# Shaping a nanobody against bacterial thioredoxin

The surface this nanobody covers combines a stretch of β-strand, a neighbouring helix and nearby loops, offering both hydrophobic side chains and polar groups. It belongs to bacterial thioredoxin, a small protein that reduces disulfide bonds.

Target sequence: MTTQDLTAEQFNATIENNDIVLVDFWASWCGPCRQFGPTFHASSEKHPDIVHAKVDTEAEQQLAAAAQIRSIPTLMAFKKGKLLFNQPGALPPAALEDLVQQIRDFDVEAAQPDQS

Starting nanobody: EVQLVESGGGLVQAGGSLRLFCAASGFTFRNANMAWLRQAPGKRREWVADINFVGFTEYADSVKDRFTISRDNAKNTVSLQMNSLKPEDTAIYFCARLPLGYYGGPYYREDNVEYWGQGTQVTVSS

Here is the predicted structure of the unmutated complex.
């Protein structure tokens, strides 16, 4: 599949309604964001079962602030509605693929706090 | 119960090296984000380095290029290789577990740490 642009209004529903969501926070003036874009797009084609979302931080300033974005690009990964990965900086293709595989293998229920 | 047990501290001369270890138990280590922090005499605890569950690392500017954080998921350990040590590296070093999705780096806050180890003393003589 291809990447999808998210607005603040769509963000929570997208995270809640999909098993795995990757989010690229970016802006058009950002050189490293342009370098990461093709890598993120290629991942979206390889992994059509994973939502690859892009958030334009200039258009969605309140969302970017709520997500505590301090630099771009920033990549976040969610699984079953939980934020698992939050890293500023562009990833090389091999690193992004490795992240995808580790997210697929991540056991969200085993990571829950002990409530006893 | 969650336990973090540091080891490997000691006395070393400036320019020397030490390797710290943190043995973790009581949780699924391979899914955890881990960090090293330190507290010098008379100072607040400061973030030194962190490593997320995928293996991505971040370092404080003061230790970048001299310290290396790593993890061994088979042994449930996180380690800190400290090279080119300086007297200002003298501190108690703490292993810590960080929340899922946590990014420390420049935005580190002590109240985000989920669990602390007991600490291990590193002393660098001039």
């Amino acid at each position: 599949m291809t990447t999808q642009d998210l607005t603040a209004e769509q963000f929570n529903a997208t995270i809640e309604n999909n098993d795995i969501v990757l989010v690229d926070f970016w802006a058009s003036w950002c050189g490293p964001c342009r370098q990461f874009g093709p890598t993120f797009h290629a991942s979206s084609e390889k992994h059509p079962d994973i939502v690859h979302a892009k958030v334009d931080t200039e258009a969605e300033q309140q969302l970017a602030a709520a997500a505590q974005i301090r630099s771009i690009p920033t990549l976040m990964a969610f699984k079953k509605g939980k934020l698992l990965f939050n890293q500023p900086g562009a990833l090389p293709p091999a690193a992004l693929e490795d992240l995808v595989q580790q997210i697929r293998d991540f056991d969200v229920e085993a990571a829950q706090p002990d409530q006893s | 119960e969650v336990q973090l047990v540091e080891s490997g501290g000691g006395l070393v001369q400036a320019g020397g090296s030490l390797r710290l270890f943190c043995a973790a138990s009581g949780f699924t280590f391979r899914n955890a984000n881990m960090a090293w922090l330190r507290q010098a005499p008379g100072k607040r605890r400061e973030w030194v380095a962190d490593i997320n569950f995928v293996g991505f690392t971040e370092y404080a500017d003061s230790v970048k290029d001299r310290f290396t954080i790593s993890r061994d998921n088979a042994k449930n350990t996180v380690s800190l290789q400290m090279n080119s040590l300086k007297p200002e590296d003298t501190a108690i070093y703490f292993c810590a577990r960080l929340p899922l999705g946590y990014y420390g780096g420049p935005y580190y806050r002590e109240d985000n740490v989920e669990y602390w180890g007991q600490g291990t003393q590193v002393t660098v003589s001039s």

Residues are numbered sequentially along each chain, without an antibody numbering scheme. Every structure and every effect on binding here is computed rather than measured.

At the outset, the binder's CDR2 lays Phe53, Val54 and Phe56 across the target's strand and helix. Asn31 in CDR1 and Leu100 in CDR3 meet target Phe106, while CDR3 residues Gly101, Tyr103 and Tyr107 reach target Asn86, Pro88 and Arg70, respectively. All mutations are in the binder, and each mutant is compared with the baseline, the best design so far.

## 1. Tyr107→Pro

Is Tyr107→Pro in CDR3 positive, negative or neutral for affinity? Positive, by prediction, so it enters the baseline. Proline rests against target Arg70, as tyrosine did. Elsewhere, binder Gly104 gains a backbone-to-backbone hydrogen bond with target Asn86, while binder Val54 leaves target Phe85. Proline's restricted backbone may help arrange the loop.

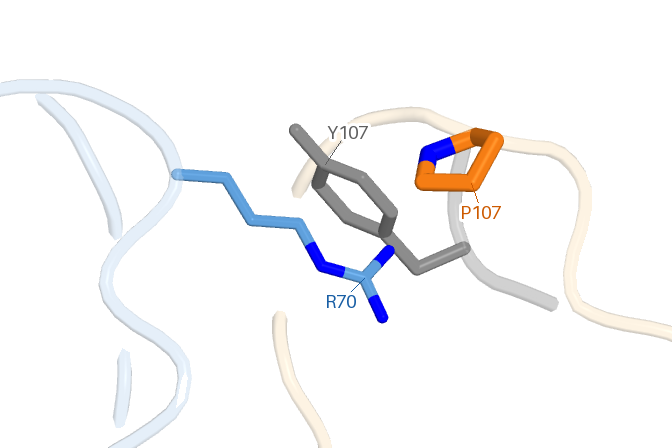
Tyr107→Pro beside target Arg70, with the old side chain gray, the new one orange and target residues blue. These views use one predicted model apiece and draw its polar contacts as dashes; the description keeps to bonds found in a majority of the models.

## 2. Asn52→Tyr, Gly101→Val and Gly105→Ala

Would you keep a mutant with Asn52→Tyr in CDR2 plus Gly101→Val and Gly105→Ala in CDR3? Drop it; predicted binding suffers badly. The original residues only graze the target strand between Leu83 and Pro88, and the mutant cannot be placed reliably. All three mutations add bulk, so crowding is plausible, but this mutant cannot assign the blame.

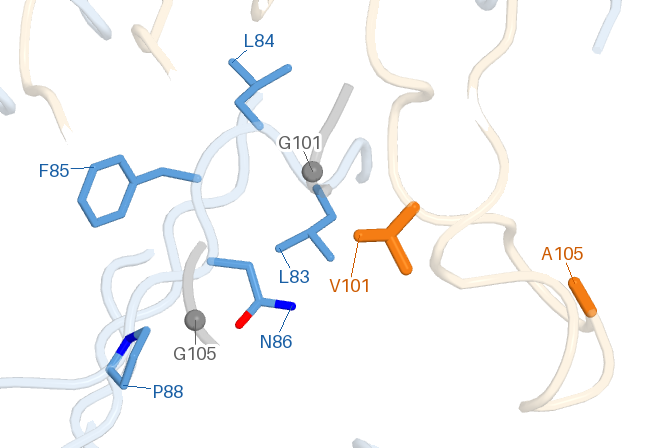
Gly101→Val and Gly105→Ala laid onto the earlier pose, near target Leu83 to Asn86 and Pro88.

## 3. Asn31→Gln, Glu58→Asn and Tyr103→Ser

How do Asn31→Gln, Glu58→Asn and Tyr103→Ser, one in each CDR, affect affinity? Computed affinity increases, and all three carry forward. Gln31 keeps target Phe106 and trades target Ala111 for Asp107, hydrogen-bonding to its backbone. Position 58 still only brushes target Gln87. Ser103 stays against target Asn86 but gives up tyrosine's contact with Pro88 and hydrogen bond to Ser71.

Binder Val54 regains target Phe85, while binder Phe53 loses target Ile103 and binder Gly104 loses its backbone bond. Glutamine's longer reach may help, though the gain belongs to the group.

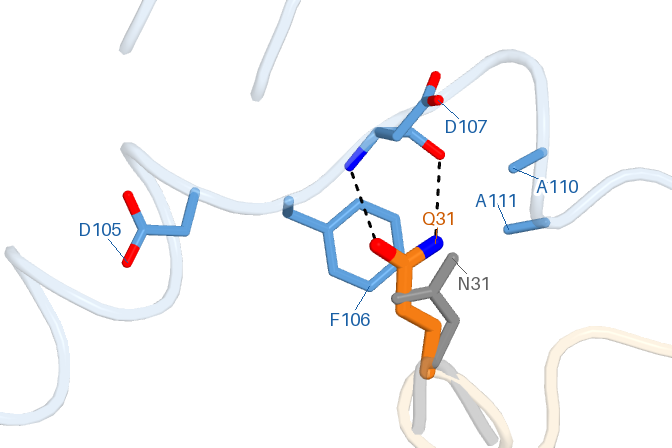
Asn31→Gln near target Phe106, Asp107 and Ala111.

## 4. Phe53→Thr

How would you rate Phe53→Thr in CDR2? Strongly negative for predicted affinity, so phenylalanine stays. Its ring lies against target Leu84 and Phe106, whereas the threonine mutant has no dependable modelled position. A short, polar side chain probably cannot cover this hydrophobic patch.

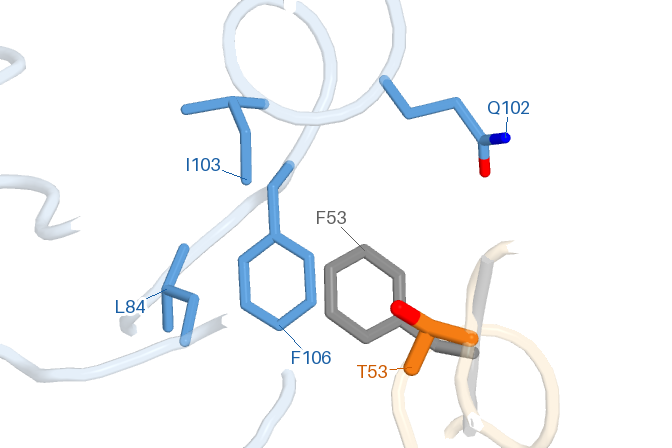
Phe53→Thr laid onto the earlier pose, near target Leu84, Gln102, Ile103 and Phe106.

## 5. Ser103→Gly

Should Ser103→Gly in CDR3 stay or go? Either would do; modelled binding hardly shifts, and the baseline keeps serine. Glycine gives up most of the contact with target Asn86, while binder Phe53 picks up target Ile103. These changes may cancel, or serine's side chain may contribute little.

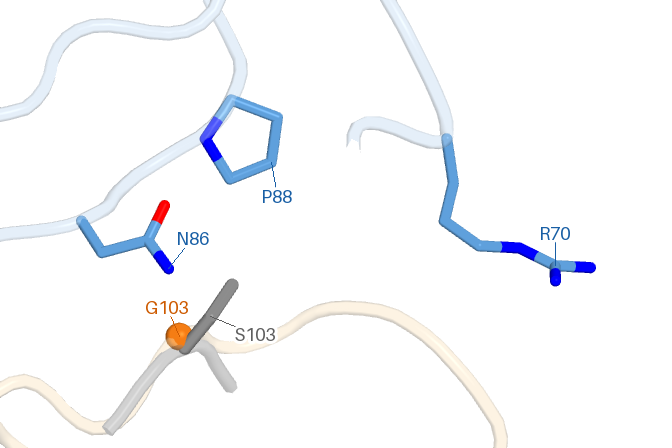
Ser103→Gly near target Arg70, Asn86 and Pro88.

## 6. Asn52→Tyr, Gly105→Trp and Pro107→Gln

What happens when Asn52→Tyr in CDR2 joins Gly105→Trp and Pro107→Gln in CDR3? Predicted affinity falls sharply, and the baseline stands. Positions 52 and 105 previously just skimmed the target. Now Tyr52 meets target Phe85 and hydrogen-bonds to the Asn86 backbone, and Trp105 lies on target Pro88. Gln107 replaces packing against target Arg70 with a hydrogen bond, while binder Ser103 loses target Asn86. The contacts, mostly gains, do not explain so large a fall.

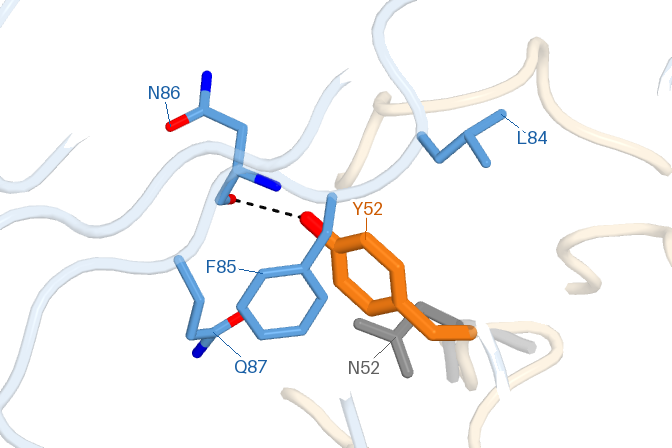
Asn52→Tyr beside target Leu84, Phe85, Asn86 and Gln87.

## 7. Gly101→Trp

Does Gly101→Trp in CDR3 count as positive, negative or neutral? Strongly negative in the prediction, so glycine remains. Its backbone hydrogen bond to the backbone of target Leu83 disappears, and tryptophan makes only glancing contact with target Leu83 and Asp114. Pairing backbones requires a close approach, which a large side chain probably obstructs.

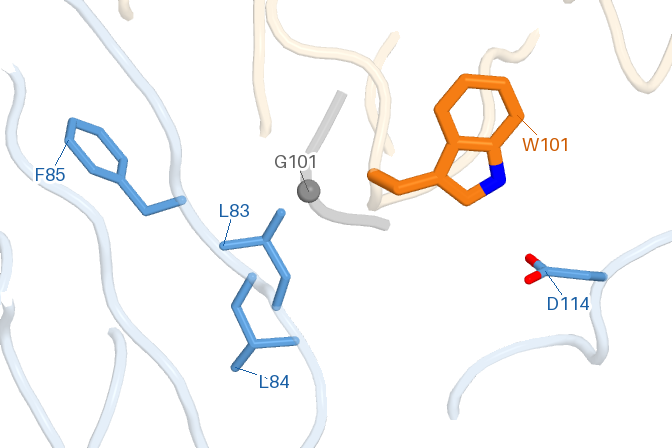
Gly101→Trp near target Leu83, Leu84, Phe85 and Asp114.

## 8. Phe27→Arg, Arg97→Gly and Glu114→Gln

Is Phe27→Arg in CDR1, with Arg97→Gly and Glu114→Gln in CDR3, worth keeping? No; binding is expected to suffer greatly. Phe27 had no lasting target contact, whereas Arg27 hydrogen-bonds to the backbones of target Ala110 and Gln112 and leans on Pro113. Gly97 loses arginine's faint touch on that proline, and Gln114 retains glutamate's. The new bonds do not account for the result; the mutations may disturb the binder's own loop support.

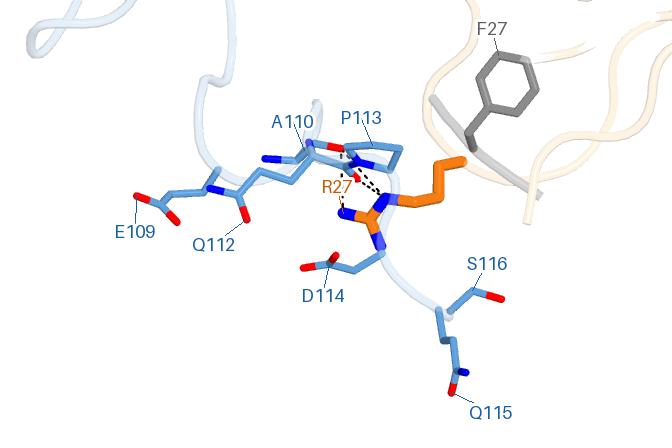
Phe27→Arg near the target's tail, including Ala110, Gln112 and Pro113.

## 9. Gln31→Asn

What does the CDR1 reversion Gln31→Asn do to affinity? Computed affinity decreases, so glutamine stays. Asparagine still meets target Phe106 and returns to Ala111, but loses both the packing and the backbone hydrogen bond at target Asp107. This isolates position 31 and suggests that glutamine's extra methylene usefully extends the amide's reach.

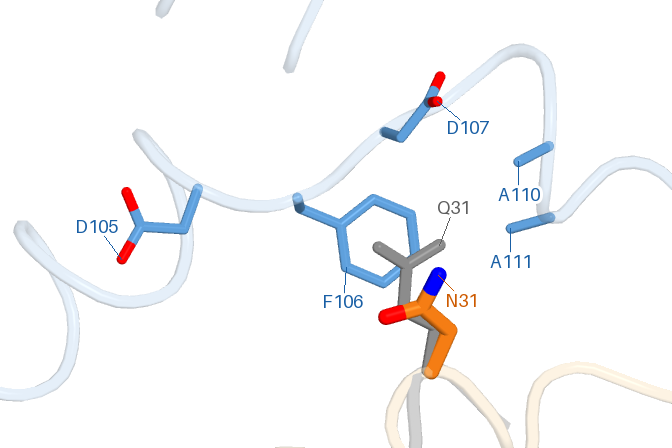
Gln31→Asn near target Phe106, Asp107 and Ala111.

## 10. Phe53→Leu

Would you call Phe53→Leu in CDR2 a gain, a loss or neither? A large predicted loss, leaving the baseline unchanged. Where phenylalanine sat against target Leu84 and Phe106, leucine yields no trustworthy arrangement of the complex. Since threonine also fares badly, the site appears to need the ring's size or flat shape beyond simple hydrophobicity.

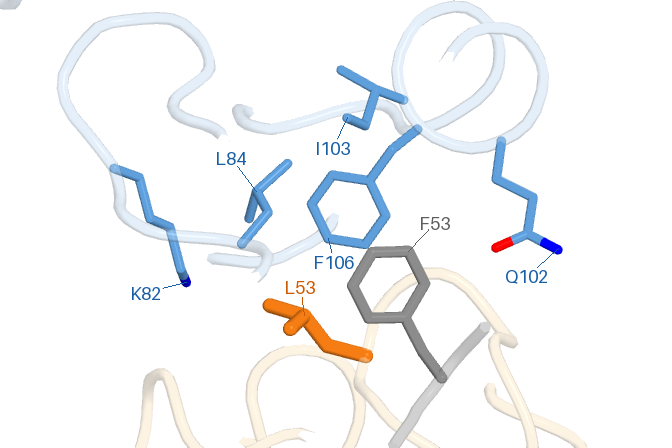
Phe53→Leu near target Leu84, Ile103 and Phe106.

## 11. Phe27→Lys

Would you keep or drop Phe27→Lys in CDR1? Drop it; modelled binding suffers. Neither residue holds a contact with the target, and binder Thr28 even gains one with target Ala110, so the interface offers no explanation. Phenylalanine here often tucks into a nanobody's own fold, a role lysine may fill poorly.

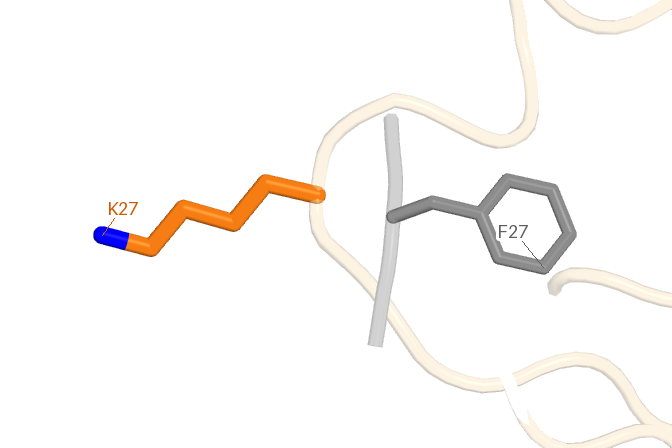
Phe27→Lys with the old binder laid onto the new pose and no target residue close enough to draw.

## 12. Gln31→His

How does affinity respond to Gln31→His in CDR1? There is no discernible predicted effect, and glutamine remains. Histidine preserves the contacts with target Phe106 and Asp107, including the backbone hydrogen bond, and adds Ala111. Binder Phe53 gains target Ile103 as binder Val54 loses target Gln102. Reaching target Asp107 may be what sets both histidine and glutamine above asparagine.

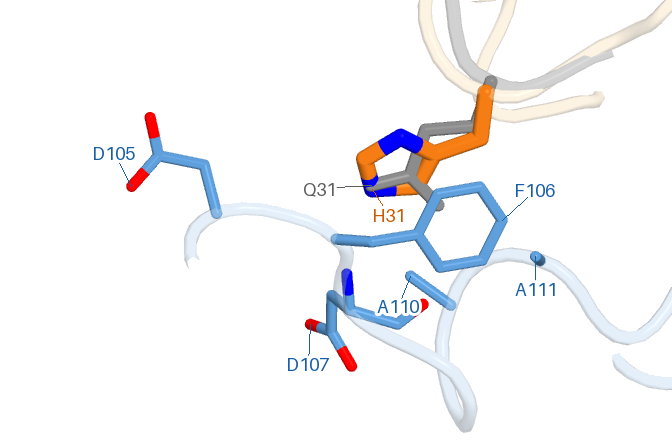
Gln31→His near target Phe106, Asp107 and Ala111.

## 13. Gly26→His

Is Gly26→His in CDR1 positive, negative or neutral? Most likely neutral, according to the prediction, and it is not carried forward. Glycine makes no persistent target contact, and histidine only brushes target Pro113. This position probably lies too far out on the rim to matter much.

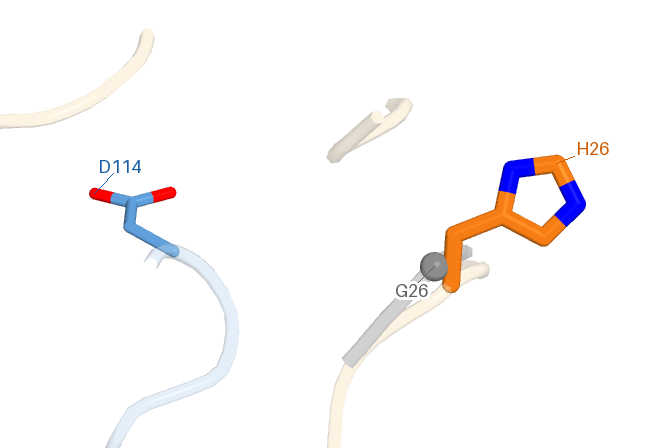
Gly26→His near target Asp114.

## 14. Gly101→Val

Should we keep Gly101→Val in CDR3 when it comes alone? Drop it; computed binding suffers severely. Glycine pairs with the backbone of target Leu83, but with valine no convincing complex emerges. This mutation could by itself account for the second mutant's result. Together with tryptophan, it suggests a need for glycine's small size or unusual backbone freedom.

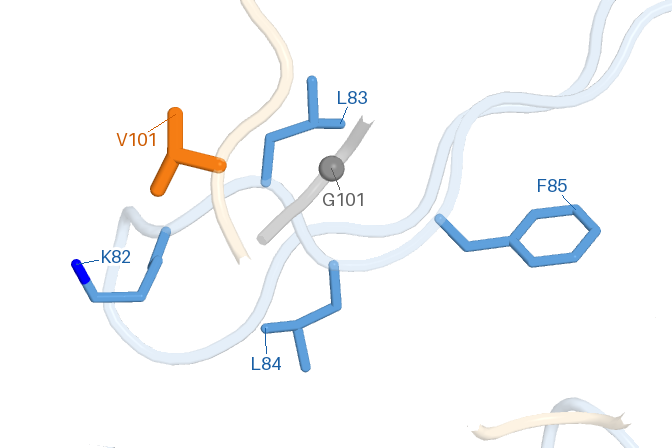
Gly101→Val beside target Lys82, Leu83, Leu84 and Phe85.

## 15. Ser103→Pro

What effect does Ser103→Pro in CDR3 have? Predicted affinity increases, and proline joins the baseline. It touches target Asn86 less than serine did, but neighbouring binder Gly104 recovers its backbone-to-backbone hydrogen bond with that residue. Since flexible glycine made little difference here, proline may work by holding the loop in a useful shape.

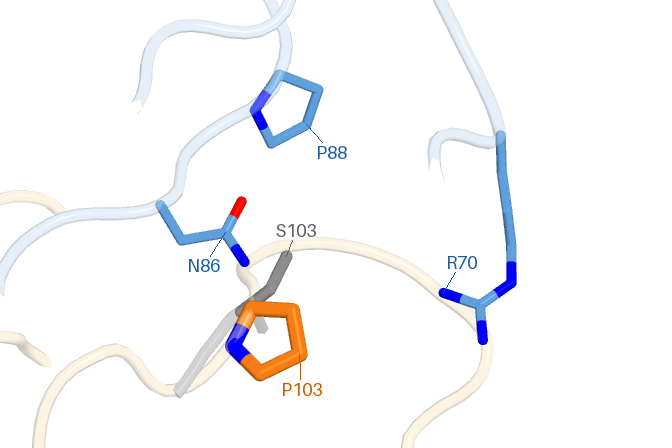
Ser103→Pro near target Arg70, Asn86 and Pro88.

## 16. Arg30→Lys

How would you rate Arg30→Lys in CDR1? Neutral for expected affinity, so arginine stays. Neither side chain engages the target consistently, and the positive charge is preserved, which probably leaves the interface much as it was.

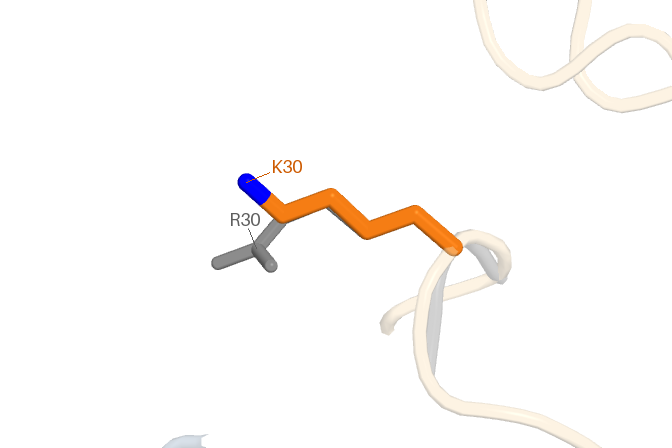
Arg30→Lys, with no target residue close enough to draw.

## 17. Asn33→Asp, Pro103→Asn and Pro107→Tyr

Would you keep Asn33→Asp in CDR1 combined with Pro103→Asn and Pro107→Tyr in CDR3? Keep it; predicted binding improves, making this the baseline. Position 33 has no stable target contact before or after. Asn103 hydrogen-bonds to the backbone of target Asn86, which proline only grazed, and Tyr107 takes proline's place against target Arg70. Binder Gly101 and Gly104 lose their backbone bonds to target Leu83 and Asn86, respectively.

No single mutation can claim the gain. Both prolines helped earlier, so either their value depends on context or the other changes outweigh their loss.

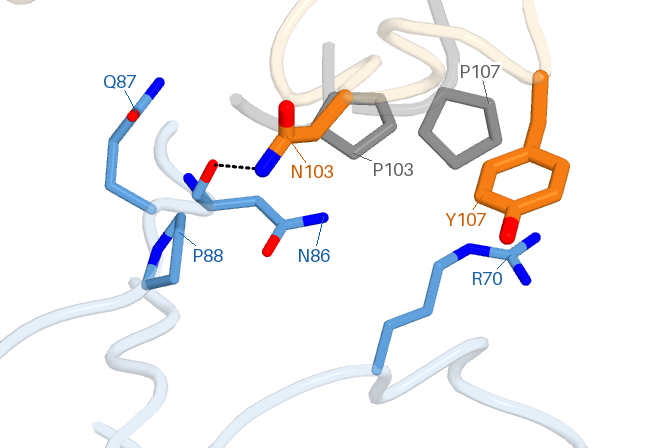
Pro103→Asn and Pro107→Tyr near target Arg70, Asn86, Gln87 and Pro88.

## 18. Leu100→Asn

How does Leu100→Asn in CDR3 change affinity? Modelled affinity increases, and the mutation is kept. Asparagine sits against target Leu84 and Phe106, as leucine did. Binder Gly101 gains a backbone-to-backbone hydrogen bond with target Leu84, while binder Thr28 loses its bond to the backbone of target Ala110. A polar residue is a surprising partner for this patch, but the smaller side chain may let the loop settle against the strand.

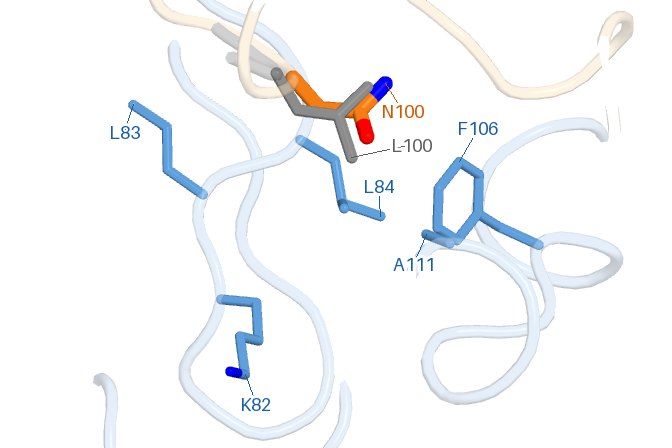
Leu100→Asn near target Leu83, Leu84 and Phe106.

## What this target wants from a binder

The best design overall is mutant 18, predicted to bind far better than the starting nanobody. It carries Asn31→Gln, Asn33→Asp, Glu58→Asn, Leu100→Asn and Tyr103→Asn, with position 107 back at tyrosine.

Final sequence: EVQLVESGGGLVQAGGSLRLFCAASGFTFRQADMAWLRQAPGKRREWVADINFVGFTNYADSVKDRFTISRDNAKNTVSLQMNSLKPEDTAIYFCARLPNGYNGGPYYREDNVEYWGQGTQVTVSS

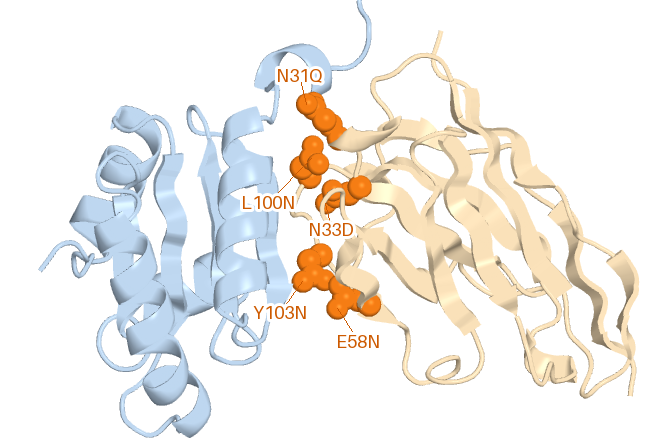
The whole final complex, with the target pale blue, the binder pale orange and side chains that differ from the start as orange spheres.

The final interface is modelled with confidence, and the predictions favor a hydrophobic CDR2 at its centre. Binder Phe53 covers target Leu84 and Phe106, while binder Val54 and Phe56, neither of them varied, share target Phe85. At binder position 31, the preference is for a polar side chain that reaches the backbone of target Asp107, either glutamine or histidine.

Along the target strand, the predictions favor close approach and hydrogen bonding: glycine at binder position 101, bonded to target Leu84 and Asn86, and asparagine over leucine at 100. Binder Asn58 and Asn103 add bonds to target Gln87 and Asn86, though neither is tested alone. Binder position 103 accepts several residues, and either tyrosine or proline at 107 can meet target Arg70.

The predictions argue against shrinking binder Phe53, adding bulk at Gly101, shortening Gln31 or putting a positive charge in place of Phe27. They also caution against choosing a design for its added contacts alone, since several mutants gain contacts and still fare worse.